Researcher: An exposed strand offers backbone hydrogen bonds, but a partner must also suit the greasy, polar and acidic side chains around it. That is the problem at this site on ribosome maturation factor RimP from Entomoplasmataceae.

The target sequence is: MRNFTTVKDQIIKIVEPILKESGLKIYEINNYFDFDSDILQILVEDLAKPNKPLDFDDITKSNELISQALDQLEELSDAYMLEIASAGAEKPIKDKDQLIKAIGDYIHLELNKSVNNQNTIEGTLLSYDEVNDSFILGYFLKGQKKKHNFTFNEVKSIRYAVKF

The starting minibinder, 92 residues long, is: SAIEKLKKDIKKLKDALKKANVKYIIIIEPKNKKKKPKKKDFEKLIKYIKKRKKNVKNPEIKEEVDEILEVLEEMIKEGDFEDFPIILNPEQ

Folding the sequences together gives this model.
């Protein structure tokens, strides 16, 4: 949408109090083009804990109220897609301290070098070894449990992931 | 009516997602403030839902998504575009 930078602060002022009533807050607001549509994306997280799973009823009620309130904002485009989503679904892990906090969580690694003919691995971050400054990821390959030992600098990128 | 079928199917999907205790939630809603919804708006929503459906493993959730897709396609054929539907994303 053409006026996103101009209207972003107005969107925040509308959305923030609605989310707060349900114990939520804005993580990010983004505008991008996909599916031949302008998408207004509002990523939300728990007000107190950034990785806490969100209550389903809280986010759906907040969506209803946000949708109605944004209909009143004349500066928004006539047609767009409103996306309200949990921030934790794809949150990047940008430093080693964040990765240590992700122990026990399901994550996605993009590797600098292929392992078992794969550039990416998804699994549970099992442990951190302080002596060797290394991590162990537990994952499944063709139904078999595997472990991948790595250091923070050996991977291209790390993100939280959704286990299906 | 197709709209009433769609609302019922969205409620079924909501209940299935809640029952499955999904960790991450994505809600998508087409917005068209000044004009009635058009065929293109529904086609874009269908394209979005089909892409996200690829990640769904729970068969109950997948079935509810398929029912929603069928109703959306029926709405296109009938030209029934009075309101924009609210669709919960089945990725979770």

How do they meet?

Modeller: All structures and binding effects here are computed predictions, with no experimental measurements behind them. The binder's first strand pairs with the target backbone from Y80 to S86. Its first helix lies against target F56, and its second faces target F35 and D36. Each mutant is compared with the parent sequence, meaning the best design so far.

Researcher: What does L17→K + I28→V do to the binder?

Modeller: Computed binding goes down sharply. Position 17, in the first helix, still touches target F56, but now brings a charge to an aromatic ring. On the strand, the smaller valine keeps target M81 and loses E83. Either replacement could be responsible, and new contacts elsewhere with target L54 and D36 do not compensate.

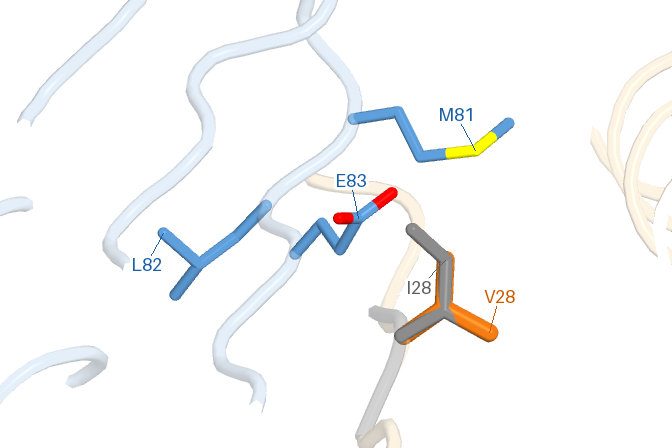
I28→V beside target M81, L82 and E83, with the old side chain gray, the new one orange and target residues blue. Throughout, dashed lines are the polar contacts of just the one model drawn; the text counts only contacts that most of the models share.

Researcher: And K33→P, in the loop after the strand?

Modeller: Computed binding holds steady. Lysine hydrogen-bonds to the target backbone at L70, L73 and D78, whereas proline rests against target Y80. Those bonds may add little, or the new packing may offset their loss. The parent sequence stays.

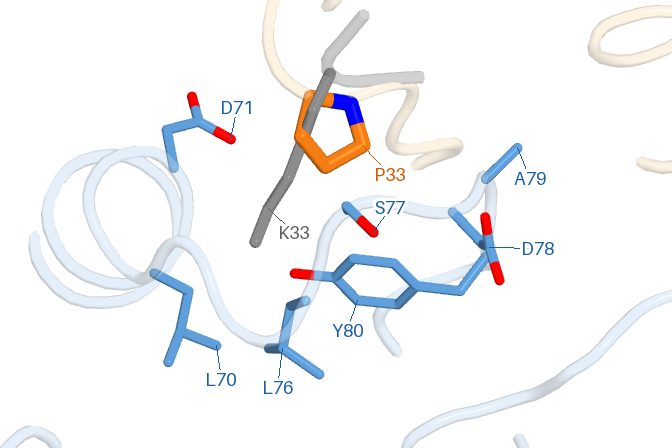
K33→P with target L70, D71, D78 and Y80.

Researcher: What about Y24→E + N55→K?

Modeller: There is little change in computed binding, and neither is kept. Just before the strand, tyrosine lies across target S86, G88 and A89; glutamate still touches G88 and hydrogen-bonds to S86. In the second helix, position 55 lets go of target F164, suggesting that contact is dispensable.

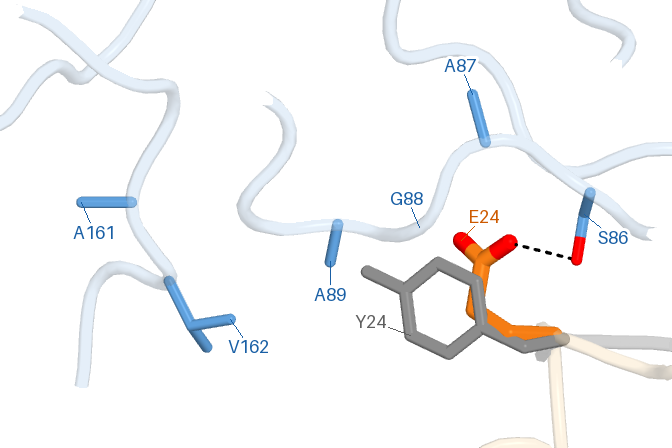
Y24→E near target S86, G88 and A89.

Researcher: How does K44→N, in the second helix, fare?

Modeller: Computed binding goes up, and this mutant becomes the parent sequence. Lysine engages only target D36. Asparagine keeps that contact, lies against target F35, and adds hydrogen bonds to the F35 backbone and to S37. Its short amide, both donor and acceptor, probably fits this turn better than a long, flexible amine.

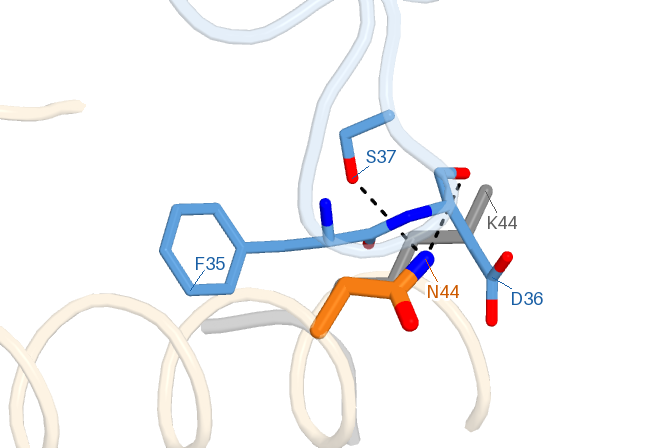
K44→N beside target F35, D36 and S37.

Researcher: With N44 in place, what comes of K23→E + L69→I?

Modeller: Computed binding stays level, so neither carries forward. Loop position 23 touches target P53 with either charge, which suggests charge matters little there. Position 69, in the binder's third helix, has no lasting target contact before or after.

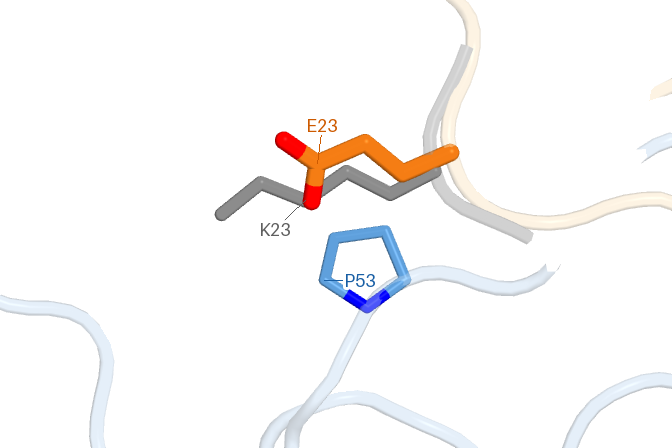
K23→E next to target P53.

Researcher: Suppose Y24→E + K33→P come together?

Modeller: Again computed binding is about the same, and the parent sequence stands. Glutamate trades some of tyrosine's packing for hydrogen bonds to the target backbone at G88 and A89. Proline exchanges lysine's backbone bonds for contact with target Y80, while binder K34 loses its salt bridge to target D78. Both loops appear to have some latitude.

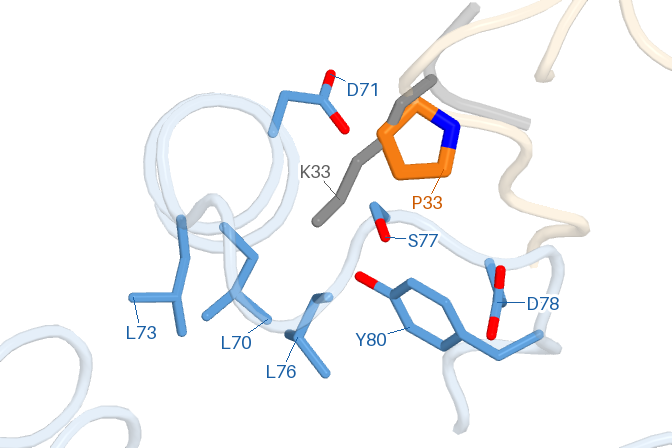
K33→P among target L73, L76, D78 and Y80.

Researcher: What happens with I25→S + K31→N, both on the strand?

Modeller: Computed binding goes down steeply, and no reliable bound arrangement emerges. In the parent sequence, I25 lies against target F56, while K31 hydrogen-bonds to target S67 and forms a salt bridge with D71. Serine gives up nonpolar bulk and asparagine gives up reach and charge, but their effects cannot be separated.

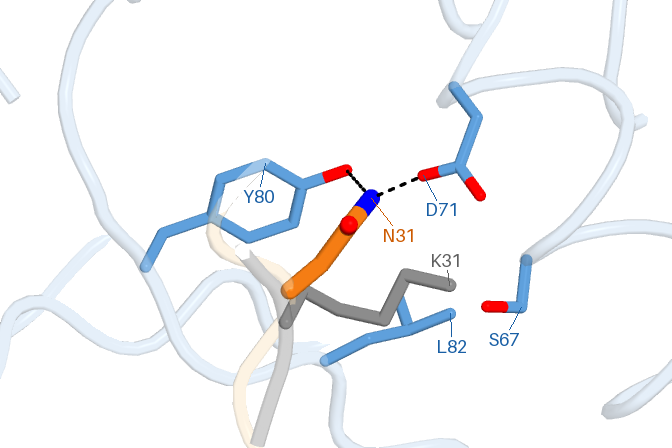
K31→N with target S67, D71, Y80 and L82.

Researcher: And K31→L + L45→M?

Modeller: This sends computed binding far down. Leucine keeps the backbone pairing with target Y80 and nestles along A79 to L82, but cannot make lysine's polar links to S67 and D71. Position 45, in the second helix, touches target M81 either way. The lost polar links are the likelier cause, though this pair does not isolate them.

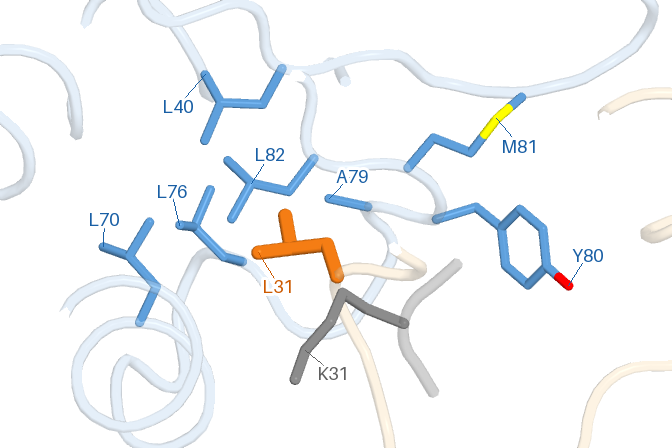
K31→L against target A79, Y80, M81 and L82.

Researcher: What does I27→K do in the middle of the strand?

Modeller: Computed binding goes down by a wide margin, and the binder's placement becomes uncertain. Isoleucine sits against I59, T60 and N63 on a target helix, while its backbone pairs with target I84. Lysine would probably bury a charge there with no acidic partner.

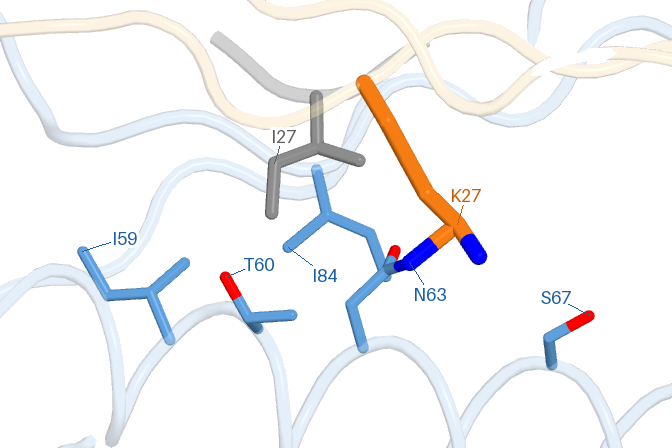
I27→K facing target I59, T60, N63 and I84.

Researcher: How about I26→L + K31→L?

Modeller: Computed binding goes down heavily, leaving no trustworthy complex to inspect. In the parent sequence, strand residue I26 touches target E83 and A85. Leucine at 31 again removes the charge that pairs with target D71, making it a suspect, but I26→L could contribute.

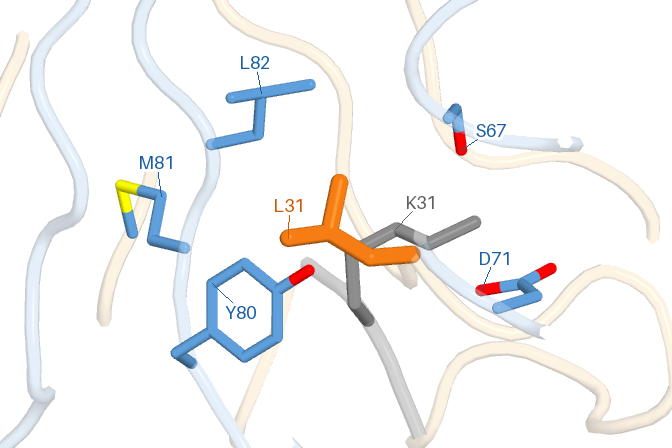
K31→L near target S67, D71, Y80 and L82.

Researcher: What follows from N32→L + K40→N?

Modeller: Computed binding goes down. Position 32, at the strand's end, only grazes the target in either form. In the second helix, asparagine at 40 forfeits a salt bridge to target D36. Binder K33 also shifts, losing its backbone pairing with target D78, so either region could account for the cost.

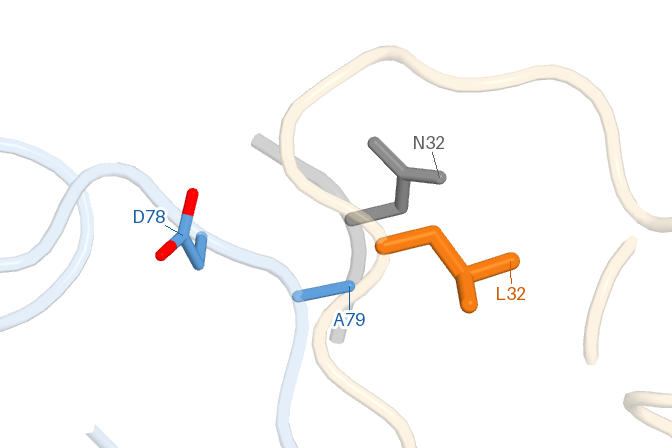
N32→L beside target D78 and A79.

Researcher: And P30→D + Y48→K?

Modeller: Computed binding goes a long way down, with no dependable docking. Y48, in the second helix, spreads over target F35, M81 and E83 and hydrogen-bonds to E83; lysine lacks that broad aromatic face. Strand residue P30 only brushes target Y80 and M81, but may hold the backbone in shape. Either loss could matter.

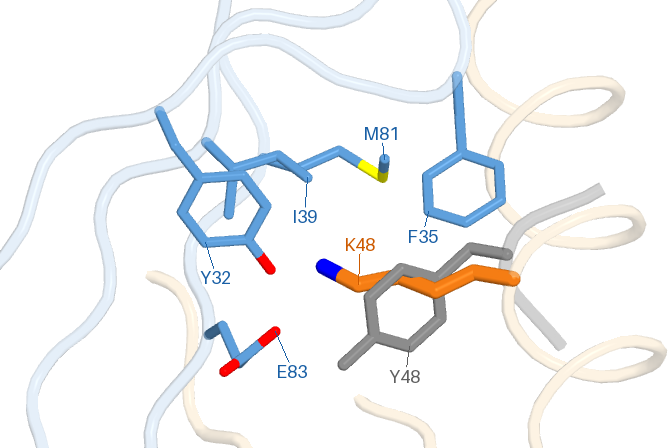
Y48→K, with the mutant laid onto the earlier design's pose, near target F35, M81 and E83.

Researcher: What is the effect of K33→Y?

Modeller: It takes computed binding down. Tyrosine touches target A79 in place of lysine's contacts with D71, L73, L76 and D78. Binder K34 also loses target D78, and binder N44 loses target S37. Since proline is tolerated here, losing lysine is an insufficient explanation; the bulky ring may disturb the fit.

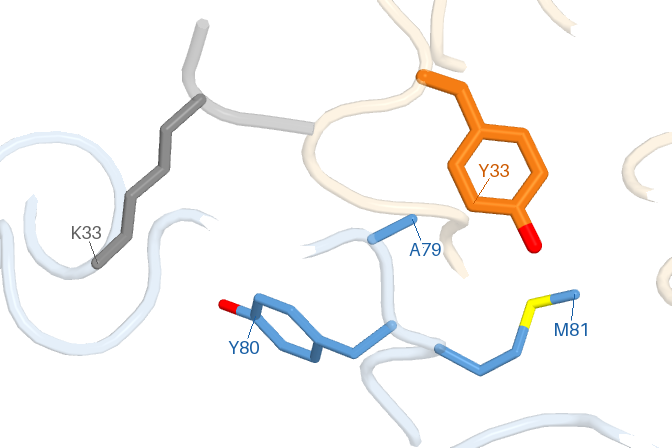
K33→Y, with the old binder laid onto the new pose, beside target A79, Y80 and M81.

Researcher: What about I26→L alone?

Modeller: Computed binding is essentially unchanged, and isoleucine stays. Leucine touches the same target residues, E83 and A85, although some contacts elsewhere slip. That points to K31→L, or the combination, as the trouble in the earlier pair.

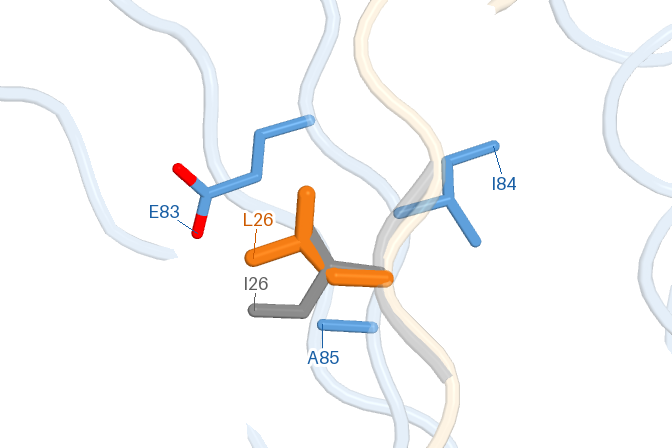
I26→L over target E83, I84 and A85.

Researcher: How does K18→D + Y24→T turn out?

Modeller: Computed binding goes down. K18, in the first helix, touches target F56 and forms a salt bridge with D57. Aspartate does neither and may be repelled by D57, and binder L17 comes off F56 too. Threonine at 24 merely skims target S86, where tyrosine covers S86, G88 and A89. Both replacements remove contacts, so neither takes sole blame.

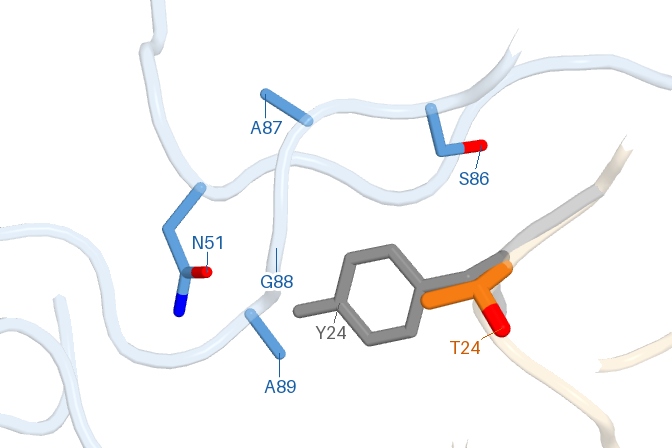
Y24→T near target S86, G88 and A89.

Researcher: And K31→H?

Modeller: Computed binding goes down sharply. Histidine hydrogen-bonds to target S67, D71 and Y80 and preserves the backbone pairing, but the salt bridge to D71 is gone, as is binder K34's to target D78. Histidine is shorter and mostly neutral, so hydrogen bonding alone seems unable to replace lysine's charge and reach.

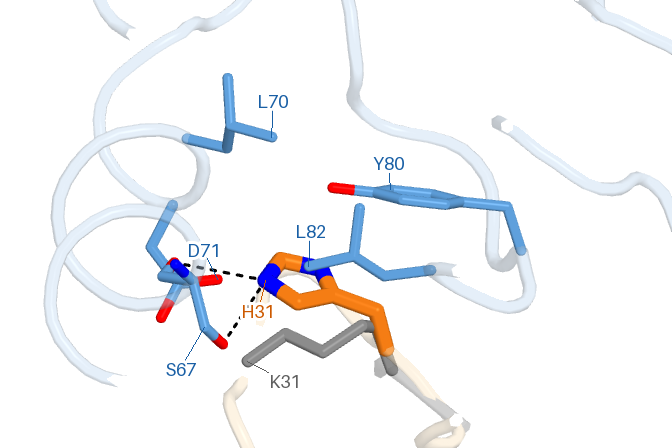
K31→H among target S67, D71 and Y80.

Researcher: What does I25→V + I26→T give?

Modeller: Computed binding goes up, and both replacements join N44 in the parent sequence. Valine keeps the contact with target F56 and the backbone bonds to S86, while threonine still touches target E83 and A85. The unchanged contacts do not explain the gain. Both residues are smaller yet still beta-branched, which suits a strand, but neither can be credited alone.

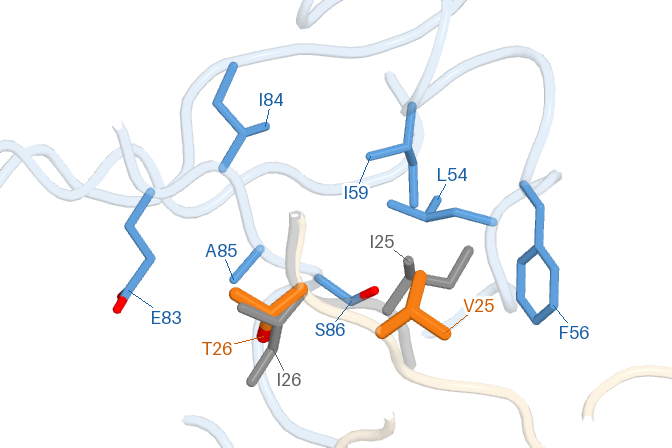
I25→V + I26→T with target F56, E83, A85 and S86.

Researcher: On that parent sequence, what does K31→I do?

Modeller: Computed binding goes far down, so lysine stays. Isoleucine retains backbone pairing with target Y80 and contact with Y80 and L82, but loses S67 and D71. Every replacement tried at 31 lacks lysine's long, positively charged side chain, which supports the inference that this spot needs one.

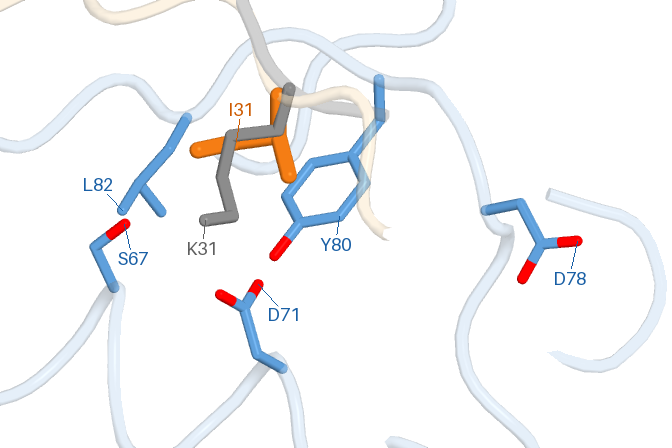
K31→I near target S67, D71, Y80 and L82.

Researcher: Which design is best overall?

Modeller: The one carrying I25→V + I26→T + K44→N. Its computed binding is far above the starting design's, and its interface is predicted with confidence.

Its sequence is: SAIEKLKKDIKKLKDALKKANVKYVTIIEPKNKKKKPKKKDFENLIKYIKKRKKNVKNPEIKEEVDEILEVLEEMIKEGDFEDFPIILNPEQ

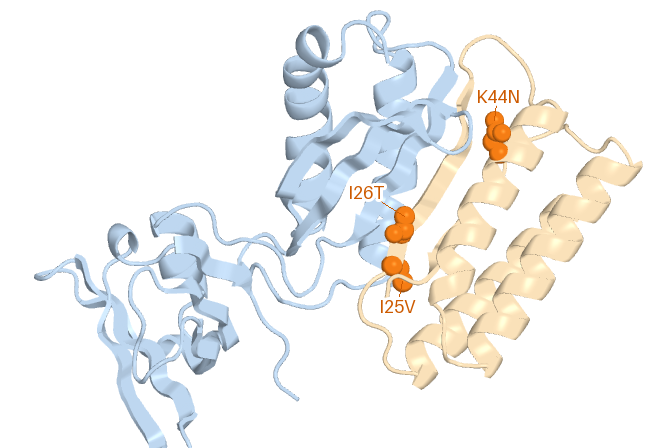
The whole final complex, with the target pale blue, the binder pale orange and side chains that differ from the start as orange spheres.

Researcher: So what does this target want from a binder?

Modeller: The predictions favor a strand paired with target Y80 to S86, carrying nonpolar I27 against the target helix and K31 reaching target S67 and D71. Single replacements support those positions most clearly. They also favor compact, beta-branched V25 and T26 as a pair, and a short amide at 44 for the target turn from F35 to S37.

With less certainty, because the evidence comes from paired replacements, they favor nonpolar L17 against target F56, I28 against target M81 and E83, aromatic Y48 over target F35 and M81, and lysines at 18 and 40 near target D57 and D36. Binder positions 23, 24 and 33 accept some variety. The things to avoid are lysine at 27, a neutral residue at 31, tyrosine at 33 and, probably, an acid at 18.